# Design review: an antibody Fv against a GIY-YIG nuclease family protein

The target was a GIY-YIG nuclease family protein from Betaproteobacteria.

Target sequence: MDTGSYYVFGLGSGADDLHYIGWTEKSPGREPQQIYSDLAGSGRDDVARWVTQALDSGAIDIFEIETARSAEDARECAQFWGEYYRWLGLEVKAVLC

Starting Fv, numbered sequentially along each chain: VH: QVQLQESGPGLVKPSETLSLTCTVSGFTSDKVLDHWVRQAPGKGLEWLGVINVDGQTSYNTPFTSRLTISVDTSKNQFSLKLSSVTAADTAVYYCAREETHGDVHWGQGTLVTVSS VL: EIVLTQSPDFQSVTPKEKVTITCRASQSVHGGLHWYQQKPDQSPKLLIKHATTLASGIPSRFSGSGSGTDFTLTINSLEAEDAATYYCQQIKSFPRTFGQGTKLEIK

Co-folded model of the target and the binder:
């Protein structure tokens, strides 16, 4: 049974503040709150703390960058997009979910 | 709404410099890539180059010796200068702004004719 | 430089039919590919960003698929207003490059 797509996402606090690039099996457009919950409960303390603070402030935004065919492809795509956004001048990290 | 508008002379003599300015109005991100693209009559789209907010540029290979792109963030404008033009540079010139979420906004385009 | 090759160059299509246009990259661009529509005497209009994401305001009959080197733009039920030239563009590396274009006409 195919469980769905792999979504590569950008996560930040607004249009000019993109903090993390990651991937998930949940749709950023349909299930943003579940993704925030997953990240807040993750084993990555830095990510969890940032998401928790961003949720408390209400300054949190997630958007889909692309879909990928597998978790491995999603990871490679996330790394590419991290490099892309750094060229734009954003300080971003690639985040594996 | 983000709007882009190209401005500059529509007629340029051979061997002179083609100069265009793109003025951006409306709200946009502070982190953008600003592009110039052209299209010769009856032909496809040709990417010319890009500039980011820090003034870093990248130019398409055939244009590296003739093309200068610059930005004036205080006026929300970016510009193109193409030196030593020939009839082959006759085209519709478009400016475009690429935003963080992948959206790209285009100007209406301006025809520049290189002719004596 | 990454070369993008579109297929077909030209297609004449009956309204309501499904249309498929392909774009093949000379090397992987991951999901760094846009699709544009350009009508005569108009600027390009972004249809699909990042290979698969429908741009704001674009009808749902348009969709994009693919990753890496092989990409497809699909129009599920062609409307008369979709007569245009379609371009893919890779955004992975500079210089950015466009495909040569695919012209769609209505029968």
């Amino acid at each position: 049974m195919d469980t769905g797509s792999y979504y590569v996402f950008g996560l930040g606090s607004g249009a000019d503040d993109l903090h993390y690039i990651g991937w998930t099996e949940k749709s950023p457009g349909r299930e943003p709150q579940q993704i925030y919950s997953d990240l807040a409960g993750s084993g990555r303390d830095d990510v969890a703390r940032w998401v928790t603070q961003a949720l408390d402030s209400g300054a949190i935004d997630i958007f889909e960058i692309e879909t990928a065919r597998s978790a491995e492809d999603a990871r490679e795509c996330a790394q590419f997009w991290g490099e892309y956004y750094r060229w734009l001048g954003l300080e971003v990290k690639a985040v594996l979910c | 709404q983000v709007q882009l508008q190209e401005s500059g002379p529509g007629l340029v003599k051979p061997s002179e410099t083609l100069s265009l300015t793109c003025t951006v109005s409306g709200f946009t991100s502070d982190k953008v890539l600003d592009h110039w693209v052209r299209q010769a009559p009856g032909k496809g789209l040709e990417w010319l180059g890009v500039i980011n907010v820090d003034g870093q540029t990248s130019y398409n290979t055939p244009f590296t010796s003739r093309l200068t792109i610059s930005v004036d963030t205080s006026k929300n404008q970016f510009s193109l200068k193409l030196s030593s033009v020939t009839a082959a540079d006759t085209a519709v010139y478009y400016c475009a702004r690429e935003e963080t979420h992948g959206d790209v906004h285009w100007g209406q385009g301006t025809l520049v004719t290189v002719s004596s | 430089e990454i070369v993008l090759t579109q297929s077909p160059d030209f297609q004449s299509v009956t309204p309501k039919e499904k249309v498929t246009i392909t774009c093949r990259a000379s090397q992987s661009v991951h999901g760094g590919l846009h699709w544009y529509q350009q009508k005569p005497d108009q600027s390009p209009k972004l249809l699909i960003k990042h290979a698969t994401t429908l741009a704001s305001g674009i009808p749902s009959r348009f969709s994009g698929s693919g990753s890496g080197t092989d990409f497809t733009l699909t129009i599920n039920s062609l409307e008369a207003e979709d007569a245009a030239t379609y371009y893919c563009q890779q955004i992975k590396s500079f210089p950015r490059t466009f495909g040569q274009g695919t012209k769609l006409e209505i029968k």

All structures were computer models, and the effects on binding were predicted from them rather than measured.

## Mutant 1

Heavy Glu98 to Ile in CDR-H3 was paired with light His50 to Met in CDR-L2. The starting design, the first reference, had no reliable pose from which to read contacts. The mutant ranked worse and was dropped. It could not be placed reliably either, leaving the decline unexplained.

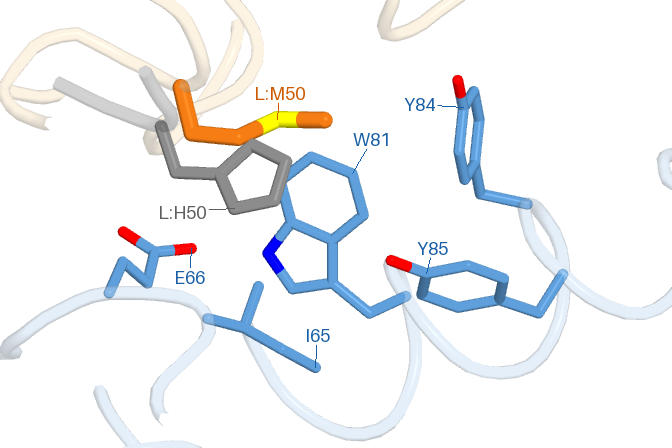
Light His50 to Met near target Glu66, Trp81 and Tyr84, with the old side chain gray, the new one orange and target residues blue. Here and below, any dashes link polar atoms that lie close in one sampled model; the description keeps to bonds found in a majority of the models.

## Mutant 2

Light Thr53 to Val in CDR-L2 and light Lys92 to Trp in CDR-L3 also replaced residues with no assignable contacts. Predicted affinity stayed about level, and the reference was kept. The added hydrophobic surface did not settle the pose.

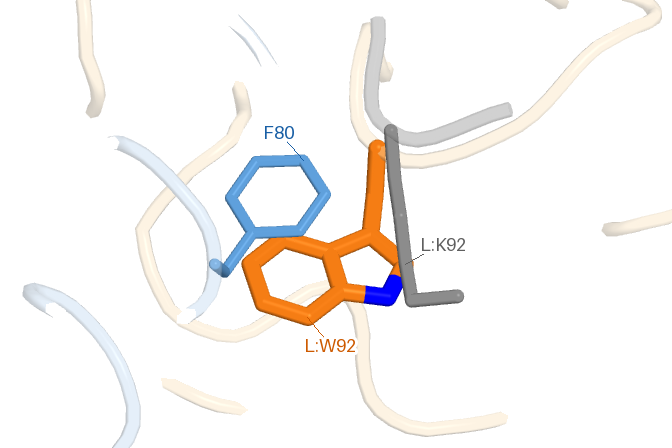
Light Lys92 to Trp beside target Phe80.

## Mutant 3

Heavy Glu99 to Asp in CDR-H3 came with light His30 to Tyr in CDR-L1, again with no known partners for the old residues. Predicted affinity rose sharply, and both substitutions entered the reference.

A definite pose emerged, with light Tyr30 against the target's helical Glu76, Cys77 and Phe80, while heavy Asp99 only grazed target Tyr84 and Leu88. The larger aromatic ring plausibly anchored the light chain on the helix, although neither substitution was tested alone.

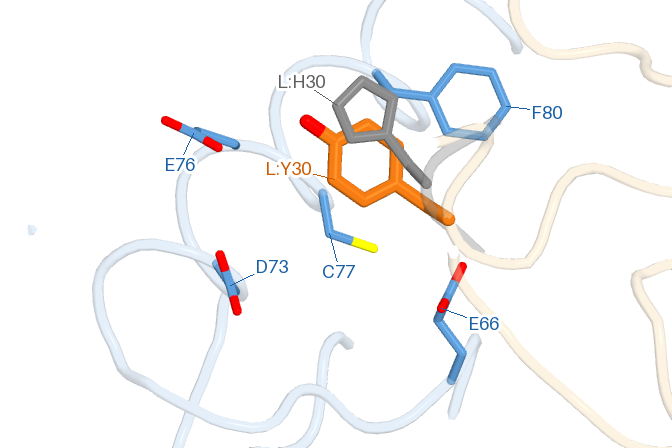
Light His30 to Tyr among target Asp73, Glu76, Cys77 and Phe80.

## Mutant 4

Heavy Gln56 to His altered a CDR-H2 contact with target Trp87, and light Tyr30 to Val replaced the ring lying on target Glu76, Cys77 and Phe80. This mutant was predicted to bind far more weakly and was dropped.

Both new residues kept those partners, but light Ile91 lost its packing on target Tyr84. A short, branched valine may have supported the light chain less well than tyrosine.

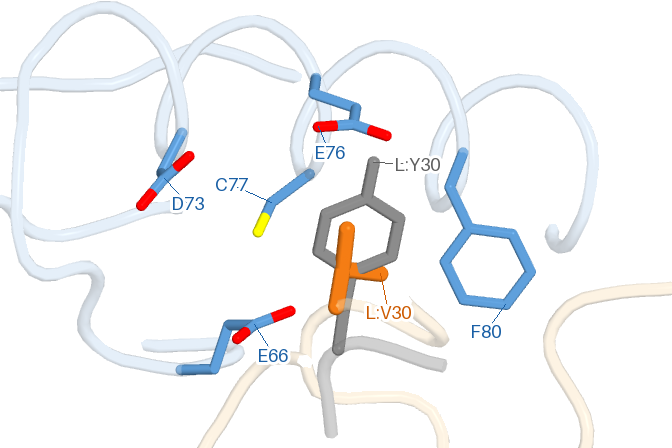
Light Tyr30 to Val near target Glu76, Cys77 and Phe80.

## Mutant 5

Light Lys92 to Ile and light Arg96 to Phe both lay in CDR-L3, where the lysine had rested on target Phe80 and the arginine had brushed target Tyr84. The pair ranked far worse than the reference, which stayed.

No dependable pose remained. The loop may have needed one or both long, charged side chains, but there were no contacts to confirm this.

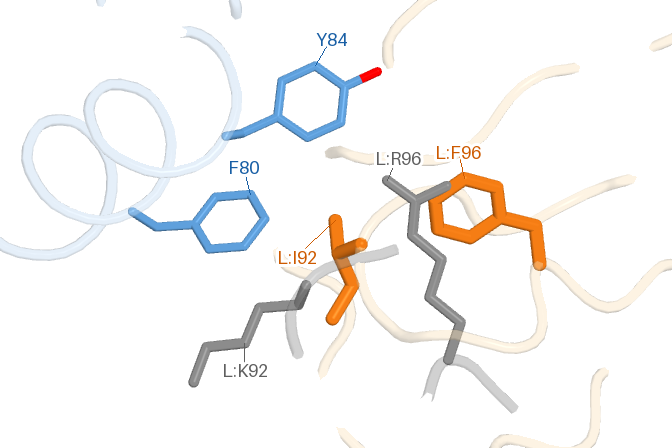
Light Lys92 to Ile and Arg96 to Phe with target Phe80 and Tyr84.

## Mutant 6

Also in CDR-L3, light Ile91 to Val shortened a residue touching target Trp81 and Tyr84, while light Phe94 to Arg replaced a ring against target Trp87. Predicted affinity fell steeply, and neither was kept.

Light Val91 lost both aromatic partners and merely skimmed target Phe80. Light Arg94 still reached target Trp87. Lost hydrophobic packing was a likely cause, though the new charge could have contributed.

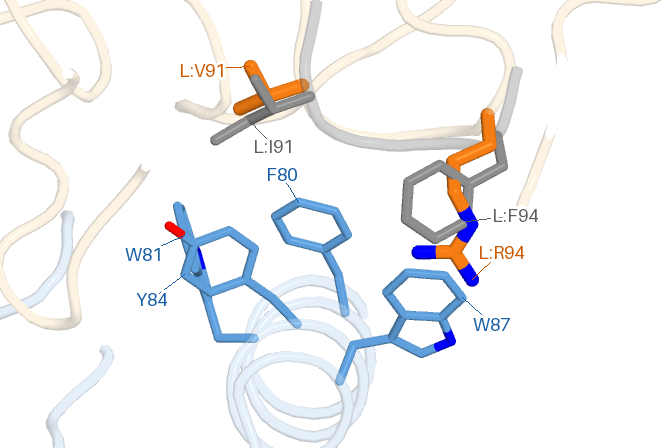
Light Ile91 to Val and Phe94 to Arg with target Phe80, Trp81, Tyr84 and Trp87.

## Mutant 7

Heavy Glu98 to Asp was combined with light Val29 to Trp in CDR-L1. The glutamate had packed against and hydrogen-bonded to target Tyr84, and the valine had scarcely reached target Phe80. The mutant ranked far worse and was discarded.

Heavy Asp98 kept only the hydrogen bond, and light Trp29 found no stable partner. Light Tyr30 traded target Glu76 and Phe80 for Asp73, while target Tyr84 lost light Ile91 and gained heavy Leu33. The shorter acid or the bulky tryptophan, or both, probably disturbed the fit along the helix.

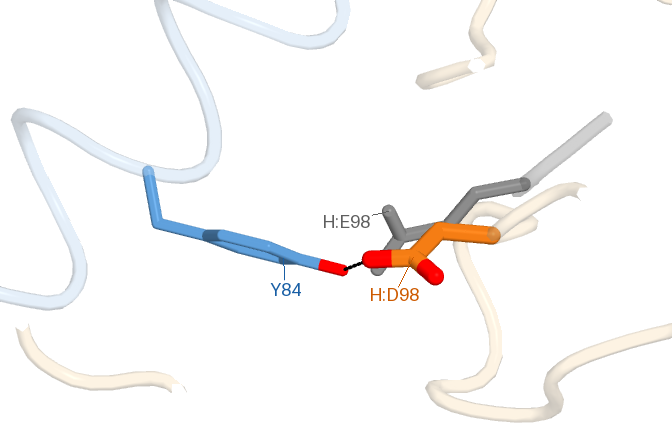
Heavy Glu98 to Asp beside target Tyr84.

## Mutant 8

Heavy Leu33 to Val trimmed a CDR-H1 residue lying against target Trp87 and Leu88. Heavy Thr57 to Arg changed a CDR-H2 residue in marginal contact with that tryptophan. Much weaker binding was predicted, so the reference stood.

In a shifted pose, heavy Val33 retained only target Leu88, and heavy Arg57 had no lasting contact. Heavy Glu98 lost its packing on target Tyr84, and heavy Asp30 approached the like-charged target Asp16. Poorer packing and repulsion may have outweighed the new contacts elsewhere.

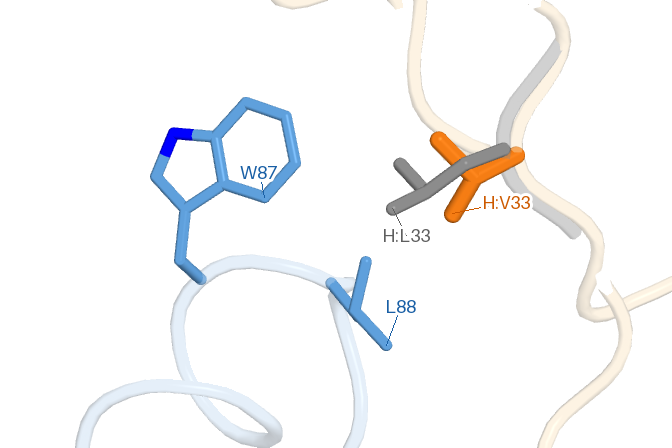
Heavy Leu33 to Val near target Trp87 and Leu88, with the old binder overlaid on the new pose.

## Mutant 9

Heavy Lys31 to Gly removed a CDR-H1 side chain resting on target loop residues Gly89 and Leu90, and heavy Gln56 to Asn shortened one touching target Trp87. Predicted affinity fell a long way, and both were rejected.

Neither new residue held a contact. The pose moved, bringing heavy His101 to target Asp61 and Phe63 and costing heavy Glu98 its packing on target Tyr84. The lysine's long side chain may have helped seat the heavy chain.

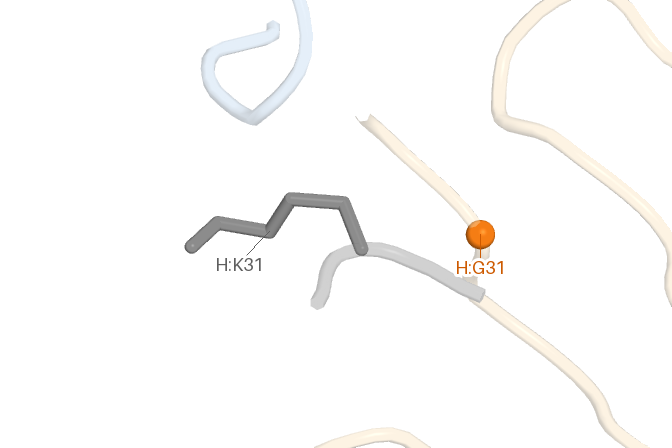
Heavy Lys31 to Gly, with the old binder overlaid on the new pose and no target residue near enough to draw.

## Mutant 10

Heavy Val32 to Tyr in CDR-H1 accompanied heavy Asn52 to Met in CDR-H2. The valine had shared a backbone-to-backbone hydrogen bond with target Leu88, and the asparagine had touched target Trp87 and hydrogen-bonded to its backbone. The mutant was predicted to bind more tightly and became the reference.

Heavy Tyr32 preserved the backbone bond. Heavy Met52 lay against target Trp87 without a hydrogen bond, and heavy Gln56 left that ring. Methionine suits an aromatic surface, but the contacts did not clearly explain the gain.

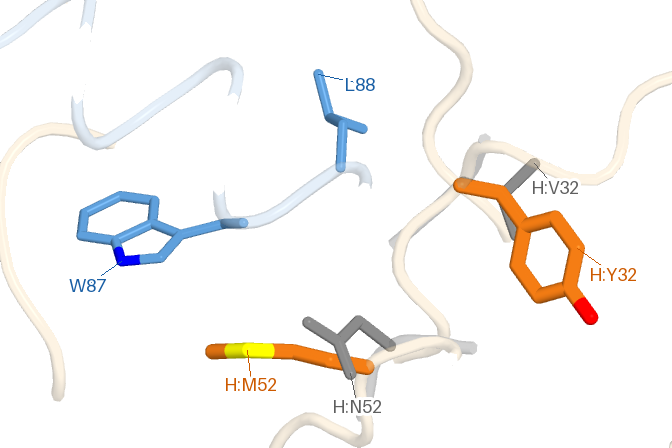
Heavy Val32 to Tyr and Asn52 to Met beside target Trp87 and Leu88.

## Mutant 11

Heavy Tyr32 to Leu changed the residue backbone-bonded to target Leu88, and heavy Glu98 to Leu replaced the one packed against and bonded to target Tyr84. The result ranked far worse and was set aside.

Its pose was uncertain. Leucine's side chain cannot accept a hydrogen bond from tyrosine, a possible reason, although the lost ring at heavy position 32 could also have mattered.

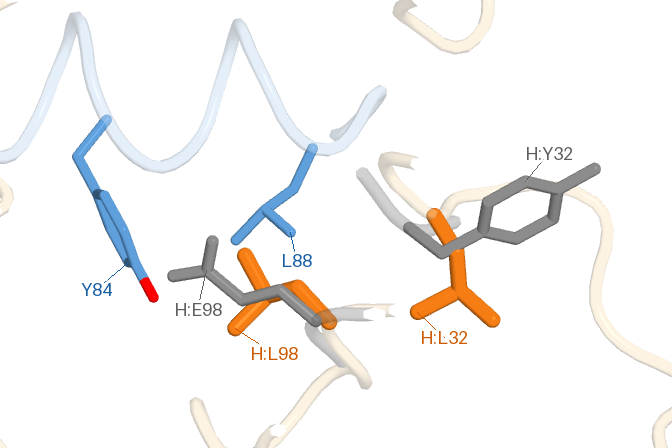
Heavy Glu98 to Leu and Tyr32 to Leu, overlaid on the earlier pose near target Tyr84 and Leu88.

## Mutant 12

Heavy Asp99 to Thr and heavy Thr100 to Tyr were neighbors in CDR-H3. The aspartate had lightly touched target Tyr84 and Leu88, while the threonine had hydrogen-bonded to target Asp16 and rested on Leu90. Predicted affinity fell heavily, leaving the reference unchanged.

The Fv could no longer be placed reliably. Tyrosine may have been too bulky for the space beside the target loops, or the aspartate mattered more than its contacts suggested.

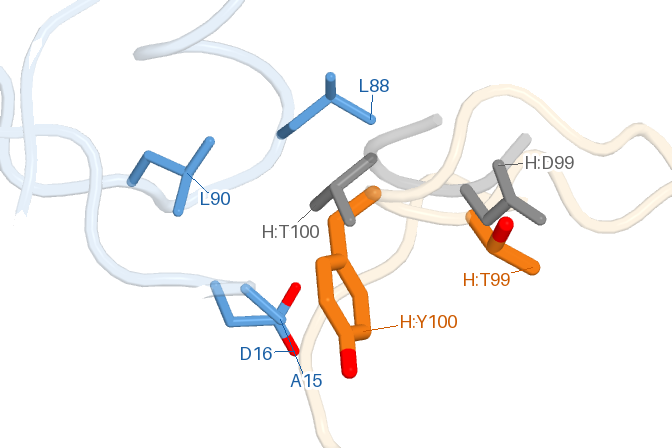
Heavy Thr100 to Tyr and Asp99 to Thr, overlaid on the earlier pose near target Asp16, Leu88 and Leu90.

## Mutant 13

Light His50 to Leu replaced a ring that touched target Trp81 and hydrogen-bonded to Tyr84. Light Lys92 to Leu altered a contact with target Phe80. The mutant was predicted to bind far more weakly and was not retained.

It adopted a different pose, with light Leu50 on target Leu88 and light Leu92 on target Phe63 and Tyr85, making a backbone hydrogen bond to the latter. The original polar residues may have specified an orientation that two leucines could not.

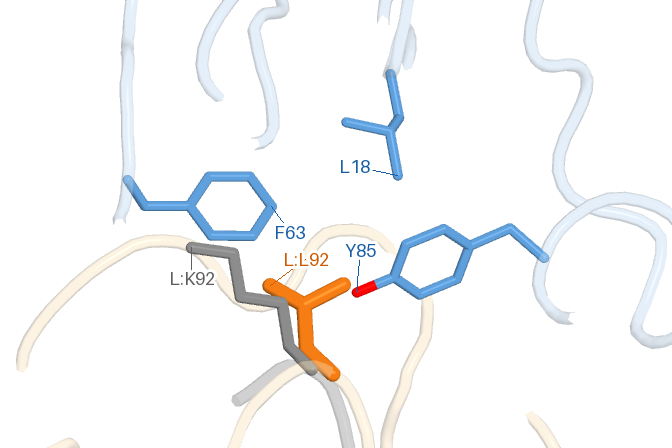
Light Lys92 to Leu near target Leu18, Phe63 and Tyr85, with the old binder overlaid on the new pose.

## Mutant 14

Heavy Met52 to Ser shrank a residue on target Trp87, and light Gly31 to Lys enlarged a CDR-L1 residue whose backbone bonded to target Glu66. The ranking hardly moved, and the reference was kept.

Heavy Ser52 still touched target Trp87, and heavy Gln56 returned to it. Light Lys31 kept the backbone bond and added packing on target Glu66, while heavy Glu98 moved its packing from target Tyr84 to Leu88. Either both positions were tolerant or their effects canceled.

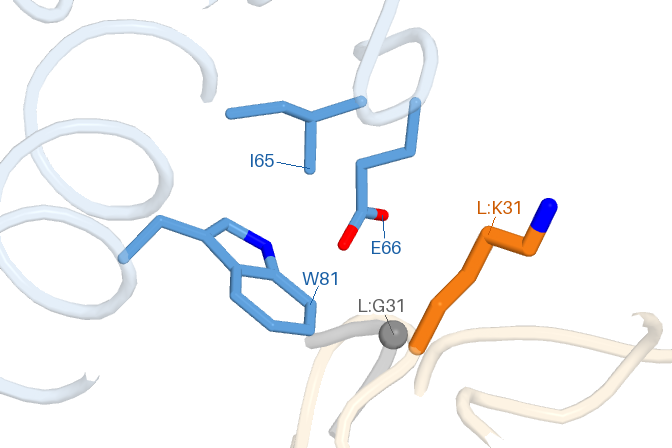
Light Gly31 to Lys near target Ile65, Glu66 and Trp81.

## Mutant 15

Heavy Lys31 to Ser shortened a side chain spanning target Asp16, Gly89 and Leu90, and light Phe94 to Ile removed a ring from target Trp87. Weaker binding was predicted, and neither was carried forward.

Heavy Ser31 touched only target Gly89, hydrogen-bonding to its backbone, while light Ile94 stayed on target Trp87. The new bond apparently did not compensate for the lysine's reach, the aromatic pairing, or both.

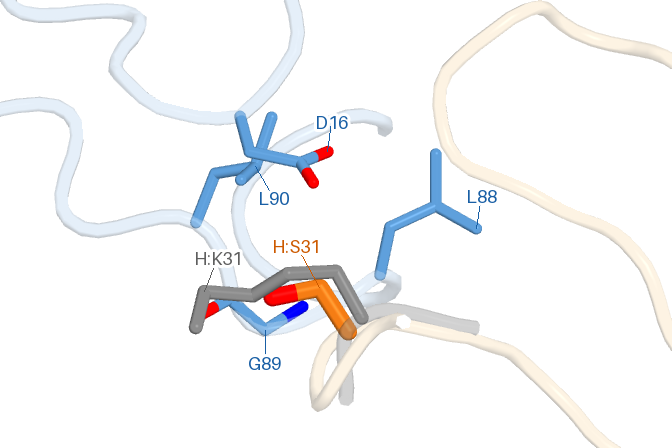
Heavy Lys31 to Ser near target Asp16, Gly89 and Leu90.

## Mutant 16

Heavy Thr100 to Ile removed the hydroxyl from a residue bonded to target Asp16 and resting on Leu90. Light Phe94 to Tyr added one to a ring against target Trp87. Predicted affinity was essentially unchanged, and the reference remained.

Both kept their partners, although target Asp16 lost its hydrogen bonds to heavy positions 29 and 100. Packing, including a new contact between light His50 and target Tyr84, may have compensated.

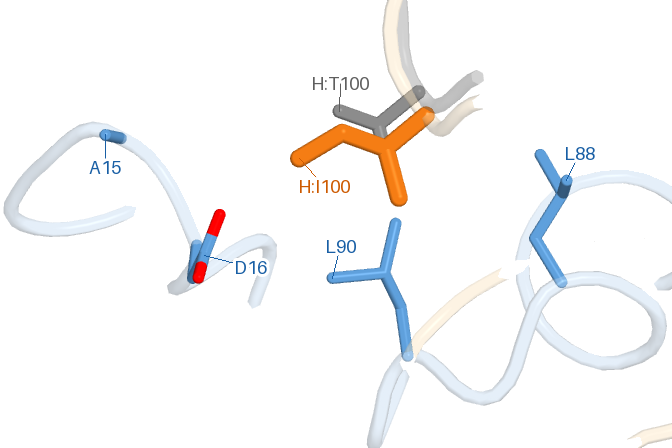
Heavy Thr100 to Ile near target Asp16, Leu88 and Leu90.

## The best design and what the predictions favored

Mutant 10 was the overall best and ranked far better than the start, with a confidently modeled interface. It carried heavy Val32 to Tyr, Asn52 to Met and Glu99 to Asp, plus light His30 to Tyr.

Final Fv: VH: QVQLQESGPGLVKPSETLSLTCTVSGFTSDKYLDHWVRQAPGKGLEWLGVIMVDGQTSYNTPFTSRLTISVDTSKNQFSLKLSSVTAADTAVYYCAREDTHGDVHWGQGTLVTVSS VL: EIVLTQSPDFQSVTPKEKVTITCRASQSVYGGLHWYQQKPDQSPKLLIKHATTLASGIPSRFSGSGSGTDFTLTINSLEAEDAATYYCQQIKSFPRTFGQGTKLEIK

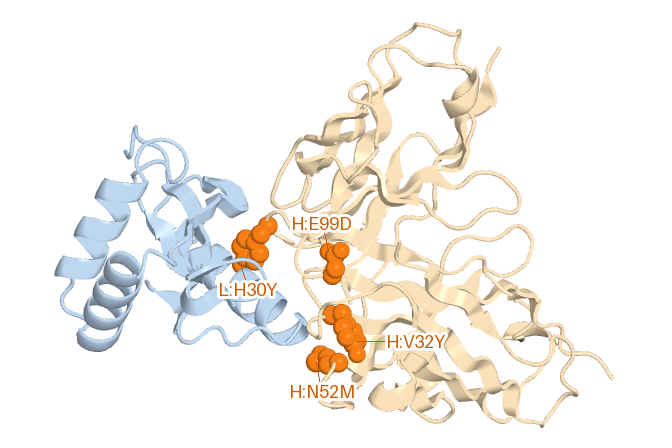
The final complex, with the target pale blue, the binder pale orange and side chains differing from the start as orange spheres.

Because substitutions always came in pairs, preferences at single positions remained inferences. The predictions chiefly favored covering the target's helical aromatic residues. On the light chain, that meant Tyr30 and Lys92 against target Phe80, His50 against Trp81, Ile91 against Tyr84, and an aromatic residue at position 94 against Trp87.

On the heavy chain, they favored Glu98, long enough both to pack against and hydrogen-bond to target Tyr84, and a hydrophobic Leu33 across target Trp87 and Leu88. A long Lys31 reached the target loops, and Tyr32 supplied a backbone bond to target Leu88.

There appeared to be room for Met or Ser at heavy 52, Thr or Ile at heavy 100, Gly or Lys at light 31, and Phe or Tyr at light 94. The predictions disfavored mutants that shortened heavy 31, 33 or 98 or light 30 or 91, put large rings at light 29 or heavy 100, or replaced heavy Glu98, light His50 or light Lys92 with aliphatic side chains.